Design review of an antibody Fv against a Bacillales CDI immunity protein domain-containing protein

The binder covered a surface made of loops, neighbouring strands and a few helical residues, where acidic side chains lay among aromatic ones. This surface belonged to a CDI immunity protein domain-containing protein from Bacillales, and the sequence used may be one domain of it.

Target sequence: MLIDKQPVIQDFFSFLKSDLLDVLECLSNGEPWQDHMMGYELPEHSEENEFKEGIMIFINTSSYNEIIMKSTDFYDCLKEICVEFIGENPEQKDQVNLLIDKIKVVLNL

Starting Fv: VH: QVQLVQSGAEVKKPGASVKVSCKASGYTFLSHRIHWVRQAPGQGLEWMGYIIIVNGDTKYNEKFKGKATMTSDTSASTAYMELSSLRSDDTAVYYCARGIRRTRVFAYWGQGTTVTVSS VL: DIVMTQSPSTLSASVGDRVTITCKASQSISNQLAWYQQKPGKAPKLLISDASKLQSGVPSRFSGSGSGTEFTLTISSLQPDDFATYFCQQYGSETLTFGQGTKLEIK

Computed backbone of the complex, before any changes:
């Protein structure tokens, strides 16, 4: 559950909600993403061999914080935020569910 | 190895425009930002802004809003900066730069493009 | 904008000297400060990030310290290759700013 994760993970997914549809689209295409404050990097896009074992997330505000997440943990946290988003934007349910299904394939889950 | 290779020197008259290119290689271009930094002759460095390659969003130093326009061509792994309505005080070396990882600390720089504006 | 003020503007020194360059920020930037070396006709080279983190391939005679508003770059024993201009840069705000530079000259 997201609430049991490290603060950087909780913050990343909390902030992600404002850009959720853009993020889901990039993930479903196997593409990296960022905005002005944060982003993620898929294993195949990493410059660092030790970072190729998971999905790197980062927040770059007053300080730079990054962490590598297992793809399963990333996907589970993403689904949690998608449920919240659908609750606030029920008209988006079918689009979000379609993208989540594509992302499962992209992440080999 | 990350590489940023810029277009060649430009000589322009006042009122013209110029478009500097920055071709990236050795990393996933879509995954990063490209920053632009200028250096007037004998002067310090000024950060001009950046472009987020994946979506084309930009952030400009307020000083250069209306002067600079940053774009990219993802299929060519190339970022661009256009300067409009050139004046003699736009004469400078213009660098593209990329941060370490996703920071705003610049480990990777292009070789610089000298833009000279004279009548 | 956060104003970065370097001192001195010019520093004359001899090989073997210990030199210190200071950078002051107009407001707190925590440890969000980088140091660059620039030689004539070349792009800047990153030396130090996060106030004190030495970059790979940079000689250990370079060190950085400070936090908040006051920062120093120290060269413990000056070598001929170290004569250059040095810039600090803050990244503690959305608008990035550089110090005006310190020219390190021989003699």
């Amino acid at each position: 559950m997201l609430i049991d994760k490290q603060p950087v993970i909780q913050d990343f997914f909390s902030f992600l909600k404002s850009d959720l549809l853009d993020v889901l689209e990039c993930l479903s295409n196997g593409e990296p993403w960022q905005d002005h404050m944060m982003g993620y990097e898929l294993p195949e896009h990493s410059e660092e061999n030790e970072f190729k074992e998971g999905i790197m997330i980062f927040i770059n505000t007053s300080s730079y914080n990054e962490i590598i997440m297992k793809s399963t943990d990333f996907y589970d946290c993403l689904k949690e935020i998608c449920v919240e988003f659908i609750g606030e934007n029920p008209e988006q349910k079918d689009q979000v569910n379609l993208l989540i299904d594509k992302i499962k394939v992209v992440l080999n889950l | 190895q990350v590489q940023l290779v810029q277009s060649g020197a430009e000589v322009k008259k006042p009122g013209a425009s110029v478009k500097v290119s920055c071709k990236a290689s050795g990393y996933t271009f879509l995954s990063h930002r490209i920053h632009w930094v200028r250096q007037a002759p004998g002067q310090g460095l000024e950060w001009m802004g950046y472009i987020i390659i994946v979506n084309g969003d930009t952030k400009y130093n307020e000083k250069f809003k209306g002067k600079a326009t940053m774009t990219s061509d993802t299929s060519a792994s190339t970022a661009y900066m256009e300067l409009s309505s050139l004046r003699s005080d736009d004469t400078a070396v213009y660098y593209c730069a990329r941060g370490i990882r996703r920071t705003r600390v610049f480990a990777y720089w292009g070789q610089g493009t000298t833009v000279t504006v004279s009548s | 904008d956060i104003v970065m003020t370097q001192s001195p503007s010019t520093l004359s020194a001899s090989v073997g000297d210990r030199v210190t360059i200071t950078c002051k920020a107009s407001q707190s930037i925590s440890n969000q400060l980088a140091w660059y070396q620039q030689k004539p006709g070349k792009a800047p080279k990153l030396l130090i990030s996060d106030a004190s983190k030495l970059q790979s391939g940079v000689p250990s005679r370079f060190s950085g310290s400070g936090s908040g508003t006051e920062f120093t770059l120290t060269i413990s024993s000056l070598q001929p290759d170290d004569f250059a201009t040095y810039f600090c840069q803050q990244y503690g705000s959305e608008t990035l700013t550089f110090g005006q530079g310190t020219k390190l000259e021989i003699k």

H: and L: mark the binder's heavy and light chains, and residues without a prefix are the target's. Numbering runs sequentially along each chain rather than by an antibody scheme. All structures and binding outcomes were computed, and none was measured.

Trial 1 changed H:Arg101 to Gly in the starting Fv, the initial working design. This CDR-H3 arginine had rested against Phe51 and formed a salt bridge with Glu66. Against the working design, predicted binding was far weaker. The variant could not be placed reliably on the target. Glycine probably gave up both the charge pairing and the packing, and may also have loosened the loop.

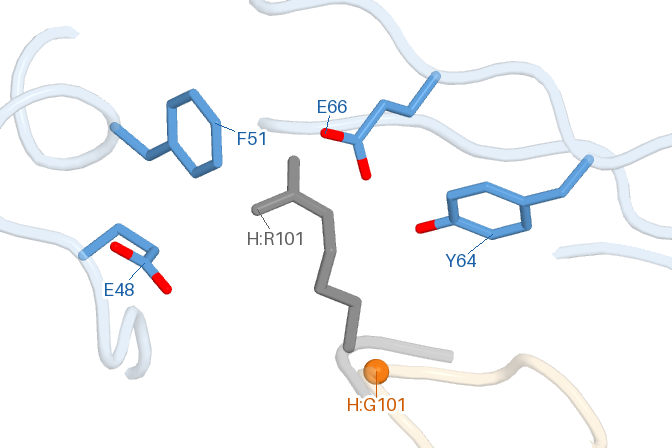
H:Arg101 to Gly, overlaid on the earlier pose, with the old side chain gray, the new residue orange, and target Glu48, Phe51, Tyr64 and Glu66 blue. Here and below, any dashes link polar atoms that lie close in one sampled model; a bond that most other predictions lack is treated as absent in the text.

Trial 2 changed H:Thr103 to Ser, at a CDR-H3 position that had leaned on the strand residue Tyr64. In this binder, the mutation reduced predicted binding. Serine kept no consistent contact with the target, which suggested that threonine's methyl group supplied useful packing against the ring.

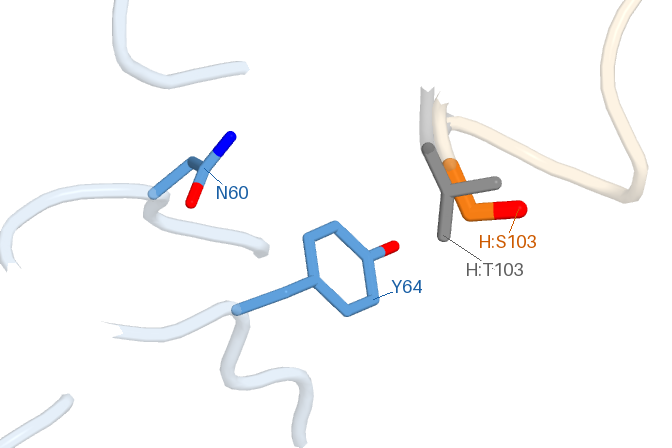
H:Thr103 to Ser beside target Asn60 and Tyr64.

Trial 3 combined H:Tyr27 to Ala in CDR-H1 with H:Tyr50 to Ala in CDR-H2. The first tyrosine had only grazed Glu47, while the second had packed against His36 and hydrogen-bonded to it. The pair appeared to leave modelled affinity much lower. No dependable binding arrangement emerged. Losing the His36 contacts was a plausible cause, but H:Tyr27 might also have supported its own loop, and the effects could not be separated.

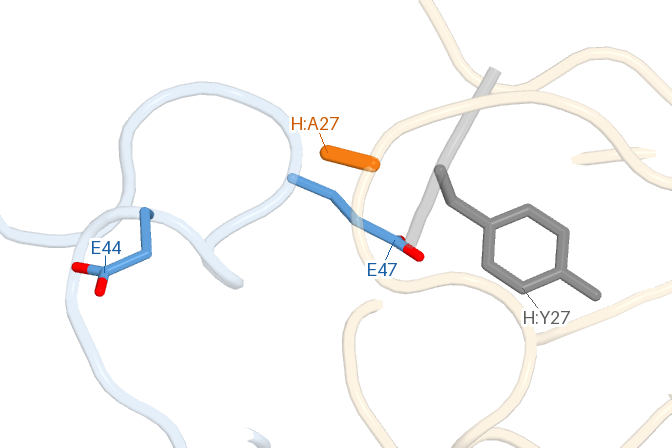
H:Tyr27 to Ala near target Glu44 and Glu47.

Trial 4 changed H:Leu30 to Tyr in CDR-H1, where leucine had lain against the loop residue Pro32. With this mutation included, the binder was expected to fall far short of the working design. Its position on the target became uncertain. The longer, rigid ring may not have fitted where leucine met the proline.

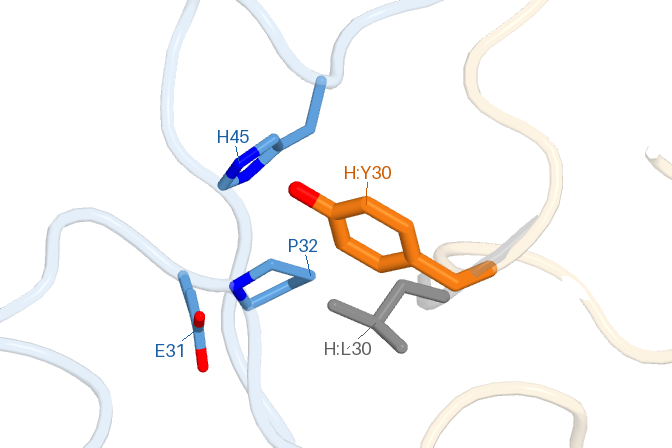
H:Leu30 to Tyr with target Glu31, Pro32 and His45.

Trial 5 changed H:Arg101 to Tyr, again replacing the partner of Phe51 and Glu66. The mutation rendered the binder much less potent in predicted binding, and the complex was too uncertain to assign contacts. Tyrosine could in principle pack against phenylalanine but could not form a salt bridge. Together with the glycine result, this pointed to a need for arginine's charge and reach.

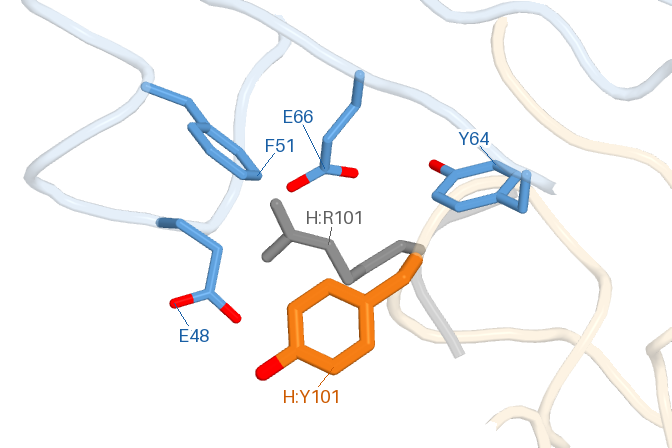
H:Arg101 to Tyr among target Glu48, Phe51, Tyr64 and Glu66.

Trial 6 paired H:Tyr50 to His with H:Thr58 to Ser, both in CDR-H2. The tyrosine had held His36 by packing and a hydrogen bond, and the threonine had brushed the same residue. The computed change in binding was a large decrease. H:His50 kept a hydrogen bond to His36 but lost the packing, while H:Ser58 remained marginal. The larger ring therefore seemed to matter, although an effect of the serine could not be excluded.

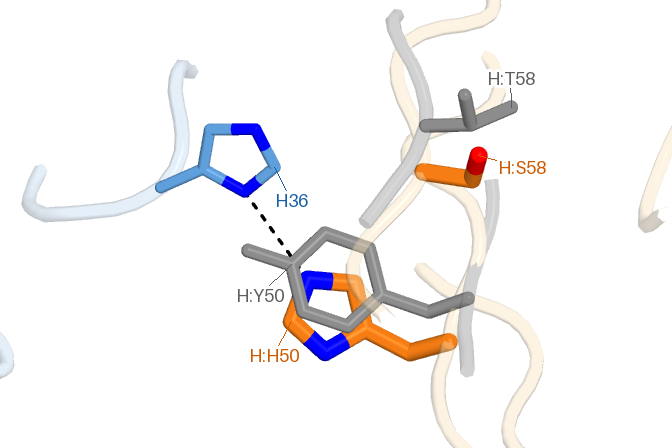
H:Tyr50 to His and H:Thr58 to Ser around target His36.

Trial 7 changed H:Ser31 to Ile in CDR-H1. Serine had sat against Pro32 and made a backbone hydrogen bond to Gln34. Compared with the working design, the variant was predicted to bind far more weakly. It had no trustworthy placement, possibly because a bulky, branched side chain prevented the close approach that the backbone bond required.

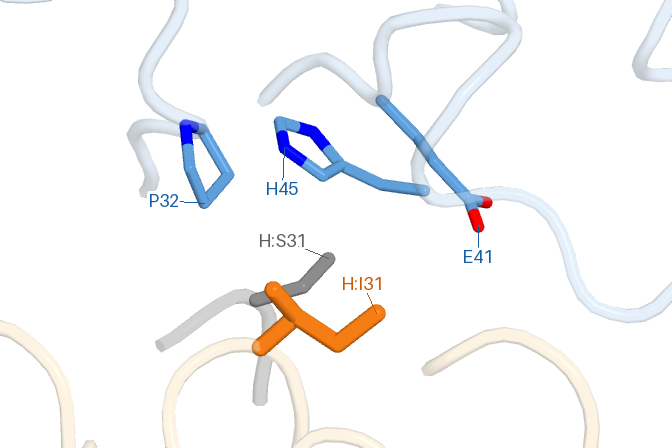
H:Ser31 to Ile near target Pro32, Glu41 and His45.

Trial 8 changed H:Ser31 to Ala, at the same contact with Pro32 and Gln34. In this binder, the mutation boosted predicted binding, and it entered the working design. Alanine kept both the packing and the backbone bond, so the contacts alone did not explain the gain. A tight site suited to a small nonpolar group would fit both substitutions: isoleucine would crowd it, while serine would pay to remove water from its hydroxyl.

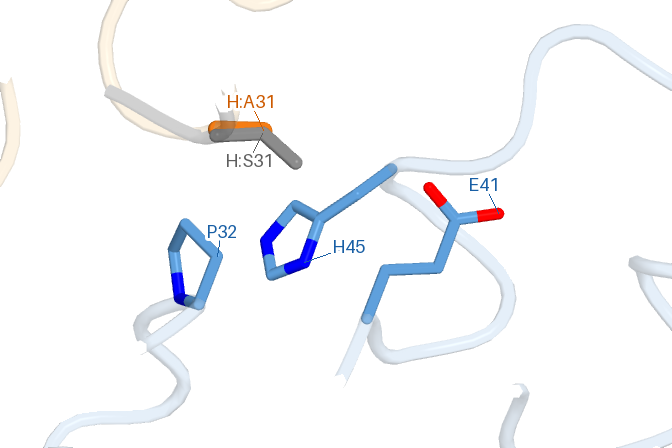
H:Ser31 to Ala near target Pro32, Glu41 and His45.

Trial 9 changed H:Arg98 to Lys at the base of CDR-H3, where arginine had formed a salt bridge with the loop residue Glu47. This seemed to leave predicted affinity much lower. Lysine kept the bridge and H:Arg102 gained one with Glu66, but the backbone hydrogen bond from H:Arg102 to Asn60 disappeared, as did the bond from H:Arg104 to the Thr61 backbone. Charge alone was apparently insufficient, and arginine's longer, flat-ended side chain may have helped position the whole loop.

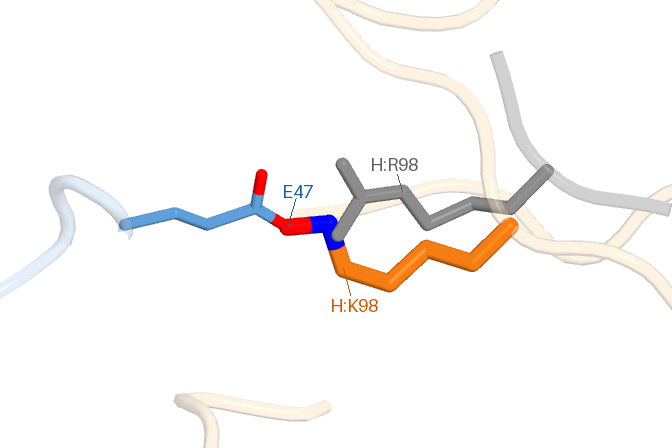
H:Arg98 to Lys beside target Glu47.

Trial 10 combined H:Val54 to Thr with H:Arg98 to Asn. The CDR-H2 valine had skimmed Cys26, Pro32, Trp33 and Gln34, and the arginine had paired with Glu47. With both included, the binder was expected to underperform the working design by a wide margin. Neither new residue held a stable contact, and the binder shifted. H:Arg101 and H:Arg102 engaged Glu48, while the H:Arg101 bridge to Glu66 was lost, along with packing by H:Thr28 on His45 and H:Arg33 on His36. This fitted an anchoring role for H:Arg98, though the valine mutation may have contributed.

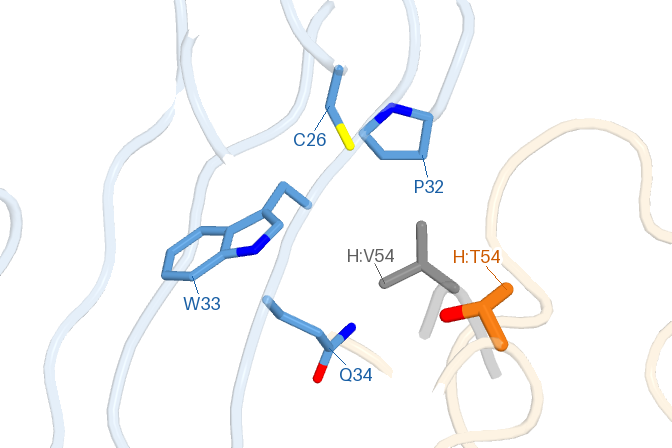
H:Val54 to Thr with target Cys26, Pro32, Trp33 and Gln34.

Trial 11 paired H:Arg104 to Met with H:Ala107 to Gly in CDR-H3. The arginine had hydrogen-bonded to the Thr61 backbone, and the alanine had made no lasting target contact. Together they rendered the binder more potent in predicted binding, and both were carried forward. Methionine only brushed Asn60, and glycine did not engage the target, so the contacts offered no clear explanation. The loop may have settled more easily, but neither mutation could be credited alone.

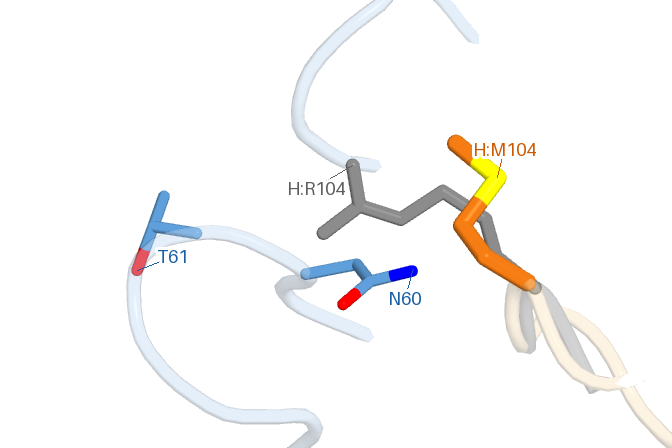
H:Arg104 to Met near target Asn60 and Thr61.

Trial 12 changed H:Ile52 to Thr in CDR-H2, where isoleucine had lain along Gln34, Asp35 and His36. The modelled effect on binding was a steep decrease. Threonine made no persistent contact, H:Arg33 lost its hydrogen bond to Gln34, and H:Tyr50 lost its bond and packing with His36. The isoleucine probably seated this target loop for its neighbours in a way that a smaller, more polar residue could not.

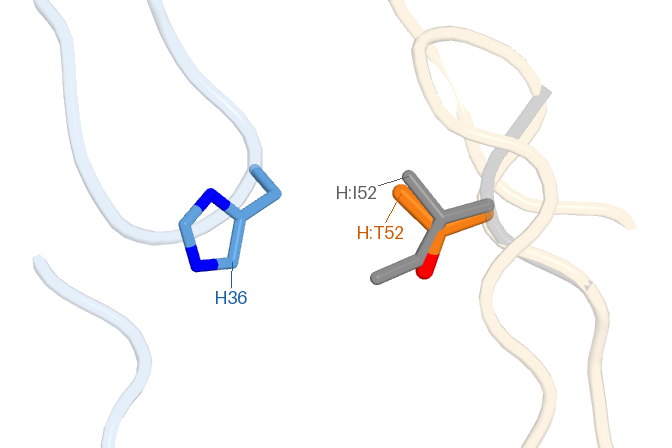
H:Ile52 to Thr beside target His36, with the earlier binder overlaid on the new pose.

Trial 13 changed H:Arg102 to His in CDR-H3. Arginine had packed against the strand residues Glu41, Met56, Phe58 and Tyr64, with a salt bridge to Glu41 and a backbone hydrogen bond to Asn60. Relative to the working design, predicted binding was stronger, and the mutation was kept. Histidine preserved the packing and the backbone bond and replaced the bridge with a hydrogen bond, while H:Arg101 gained packing against Glu66. A compact polar ring probably suited this partly hydrophobic patch better than a long charged chain.

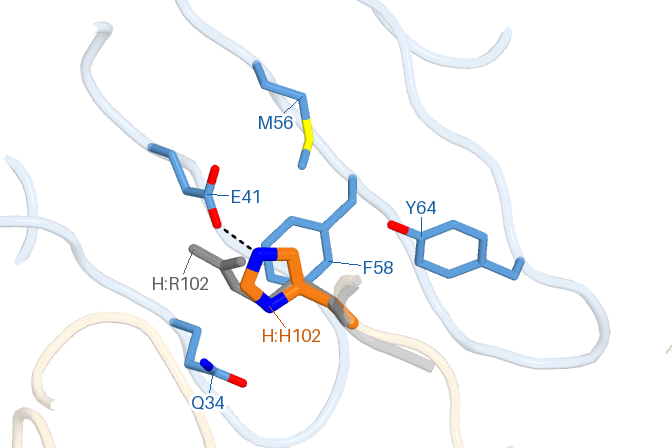
H:Arg102 to His among target Gln34, Glu41, Met56, Phe58 and Tyr64.

Trial 14 changed H:Ile52 to Tyr, again at the contact with Gln34, Asp35 and His36. The mutation appeared to leave computed affinity far lower. Tyrosine packed against Trp33 and Gln34 and hydrogen-bonded to their backbones, and H:Val54 and H:Arg101 also gained contacts. However, H:Arg33 lost its packing and hydrogen bond with His36, and H:Leu30 lost packing it had by then acquired with Glu31. As with threonine, disturbance around His36 was the likely cost.

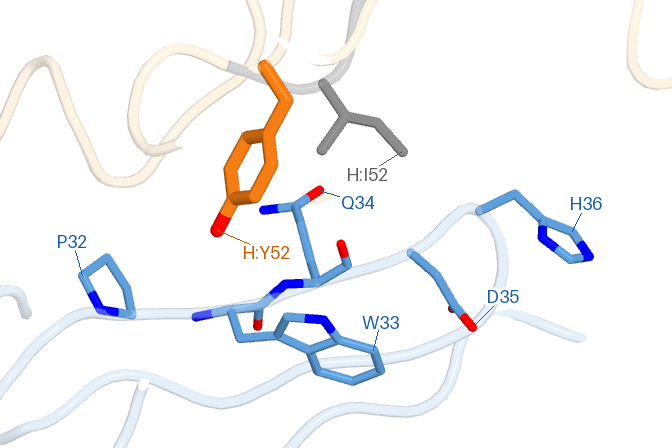
H:Ile52 to Tyr along the target stretch from Pro32 through His36.

Trial 15 changed H:Met104 to Ser, where methionine had made only glancing contact with Asn60. With serine included, the binder was predicted to track the working design closely, and methionine was retained. Serine touched Asn60 just as lightly, suggesting that methionine's bulk contributed little.

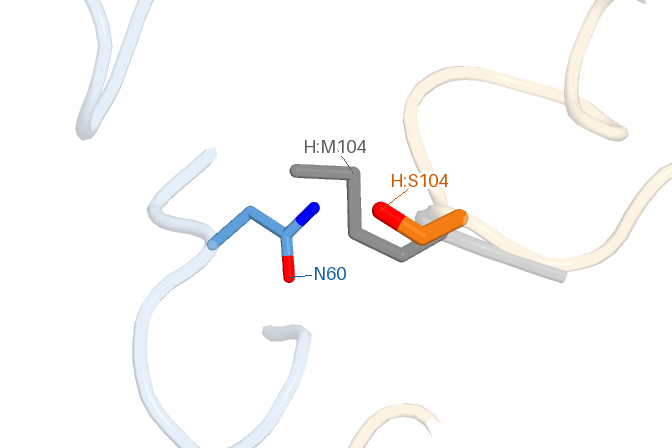
H:Met104 to Ser beside target Asn60.

Trial 16 changed H:Thr103 to Tyr, at the position resting against Tyr64. This rendered the binder neither more nor less potent in predicted binding, and threonine stayed. Tyrosine also packed against Tyr64, and H:His102 gained a backbone hydrogen bond to that residue. Read alongside the serine variant here, this suggested that reaching Tyr64 mattered but extra size added little.

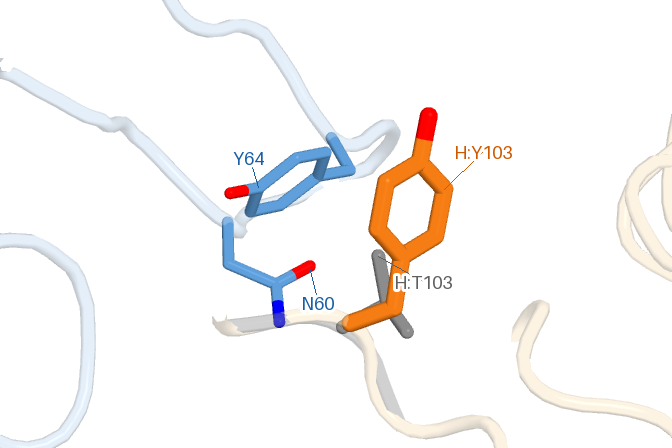
H:Thr103 to Tyr beside target Asn60 and Tyr64.

The best design overall was the one from trial 13, carrying H:Ser31 to Ala, H:Arg102 to His, H:Arg104 to Met and H:Ala107 to Gly. It was predicted to bind far better than the starting Fv, and its interface was modelled with confidence.

Final Fv: VH: QVQLVQSGAEVKKPGASVKVSCKASGYTFLAHRIHWVRQAPGQGLEWMGYIIIVNGDTKYNEKFKGKATMTSDTSASTAYMELSSLRSDDTAVYYCARGIRHTMVFGYWGQGTTVTVSS VL: DIVMTQSPSTLSASVGDRVTITCKASQSISNQLAWYQQKPGKAPKLLISDASKLQSGVPSRFSGSGSGTEFTLTISSLQPDDFATYFCQQYGSETLTFGQGTKLEIK

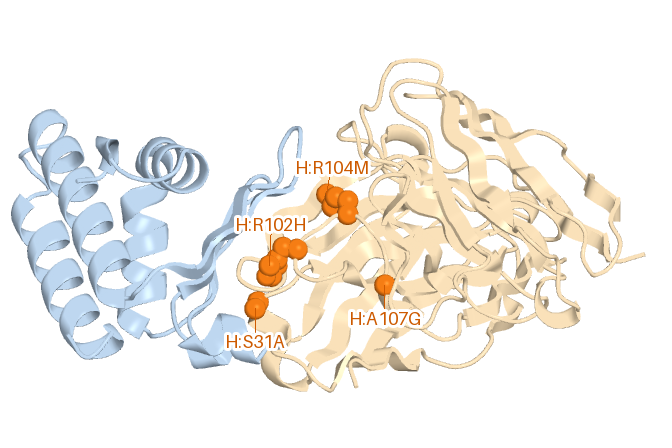
The whole final complex, with the target pale blue, the binder pale orange and the side chains that differ from the start as orange spheres.

The predictions favored an interface carried by the heavy chain, with L:Gln32 adding a hydrogen bond to the Ser62 backbone. Along the target loop from Glu31 through His36, they favored an aliphatic H:Leu30, a small nonpolar H:Ala31 and a branched hydrophobic H:Ile52, with H:Arg33 and H:Tyr50 supplying hydrogen bonds and packing around His36. H:Thr28 lay against His45 nearby. In CDR-H3, they favored H:Arg98 facing Glu47, H:Arg101 facing Phe51 and Glu66, the compact ring of H:His102 on the strand patch, and enough side chain at H:103 to reach Tyr64. H:104 accepted methionine or serine alike. The predictions argued against added bulk at H:30 or H:31, replacing either H:Arg98 or H:Arg101, and mutations that loosened the hold on His36, even when they made new contacts elsewhere.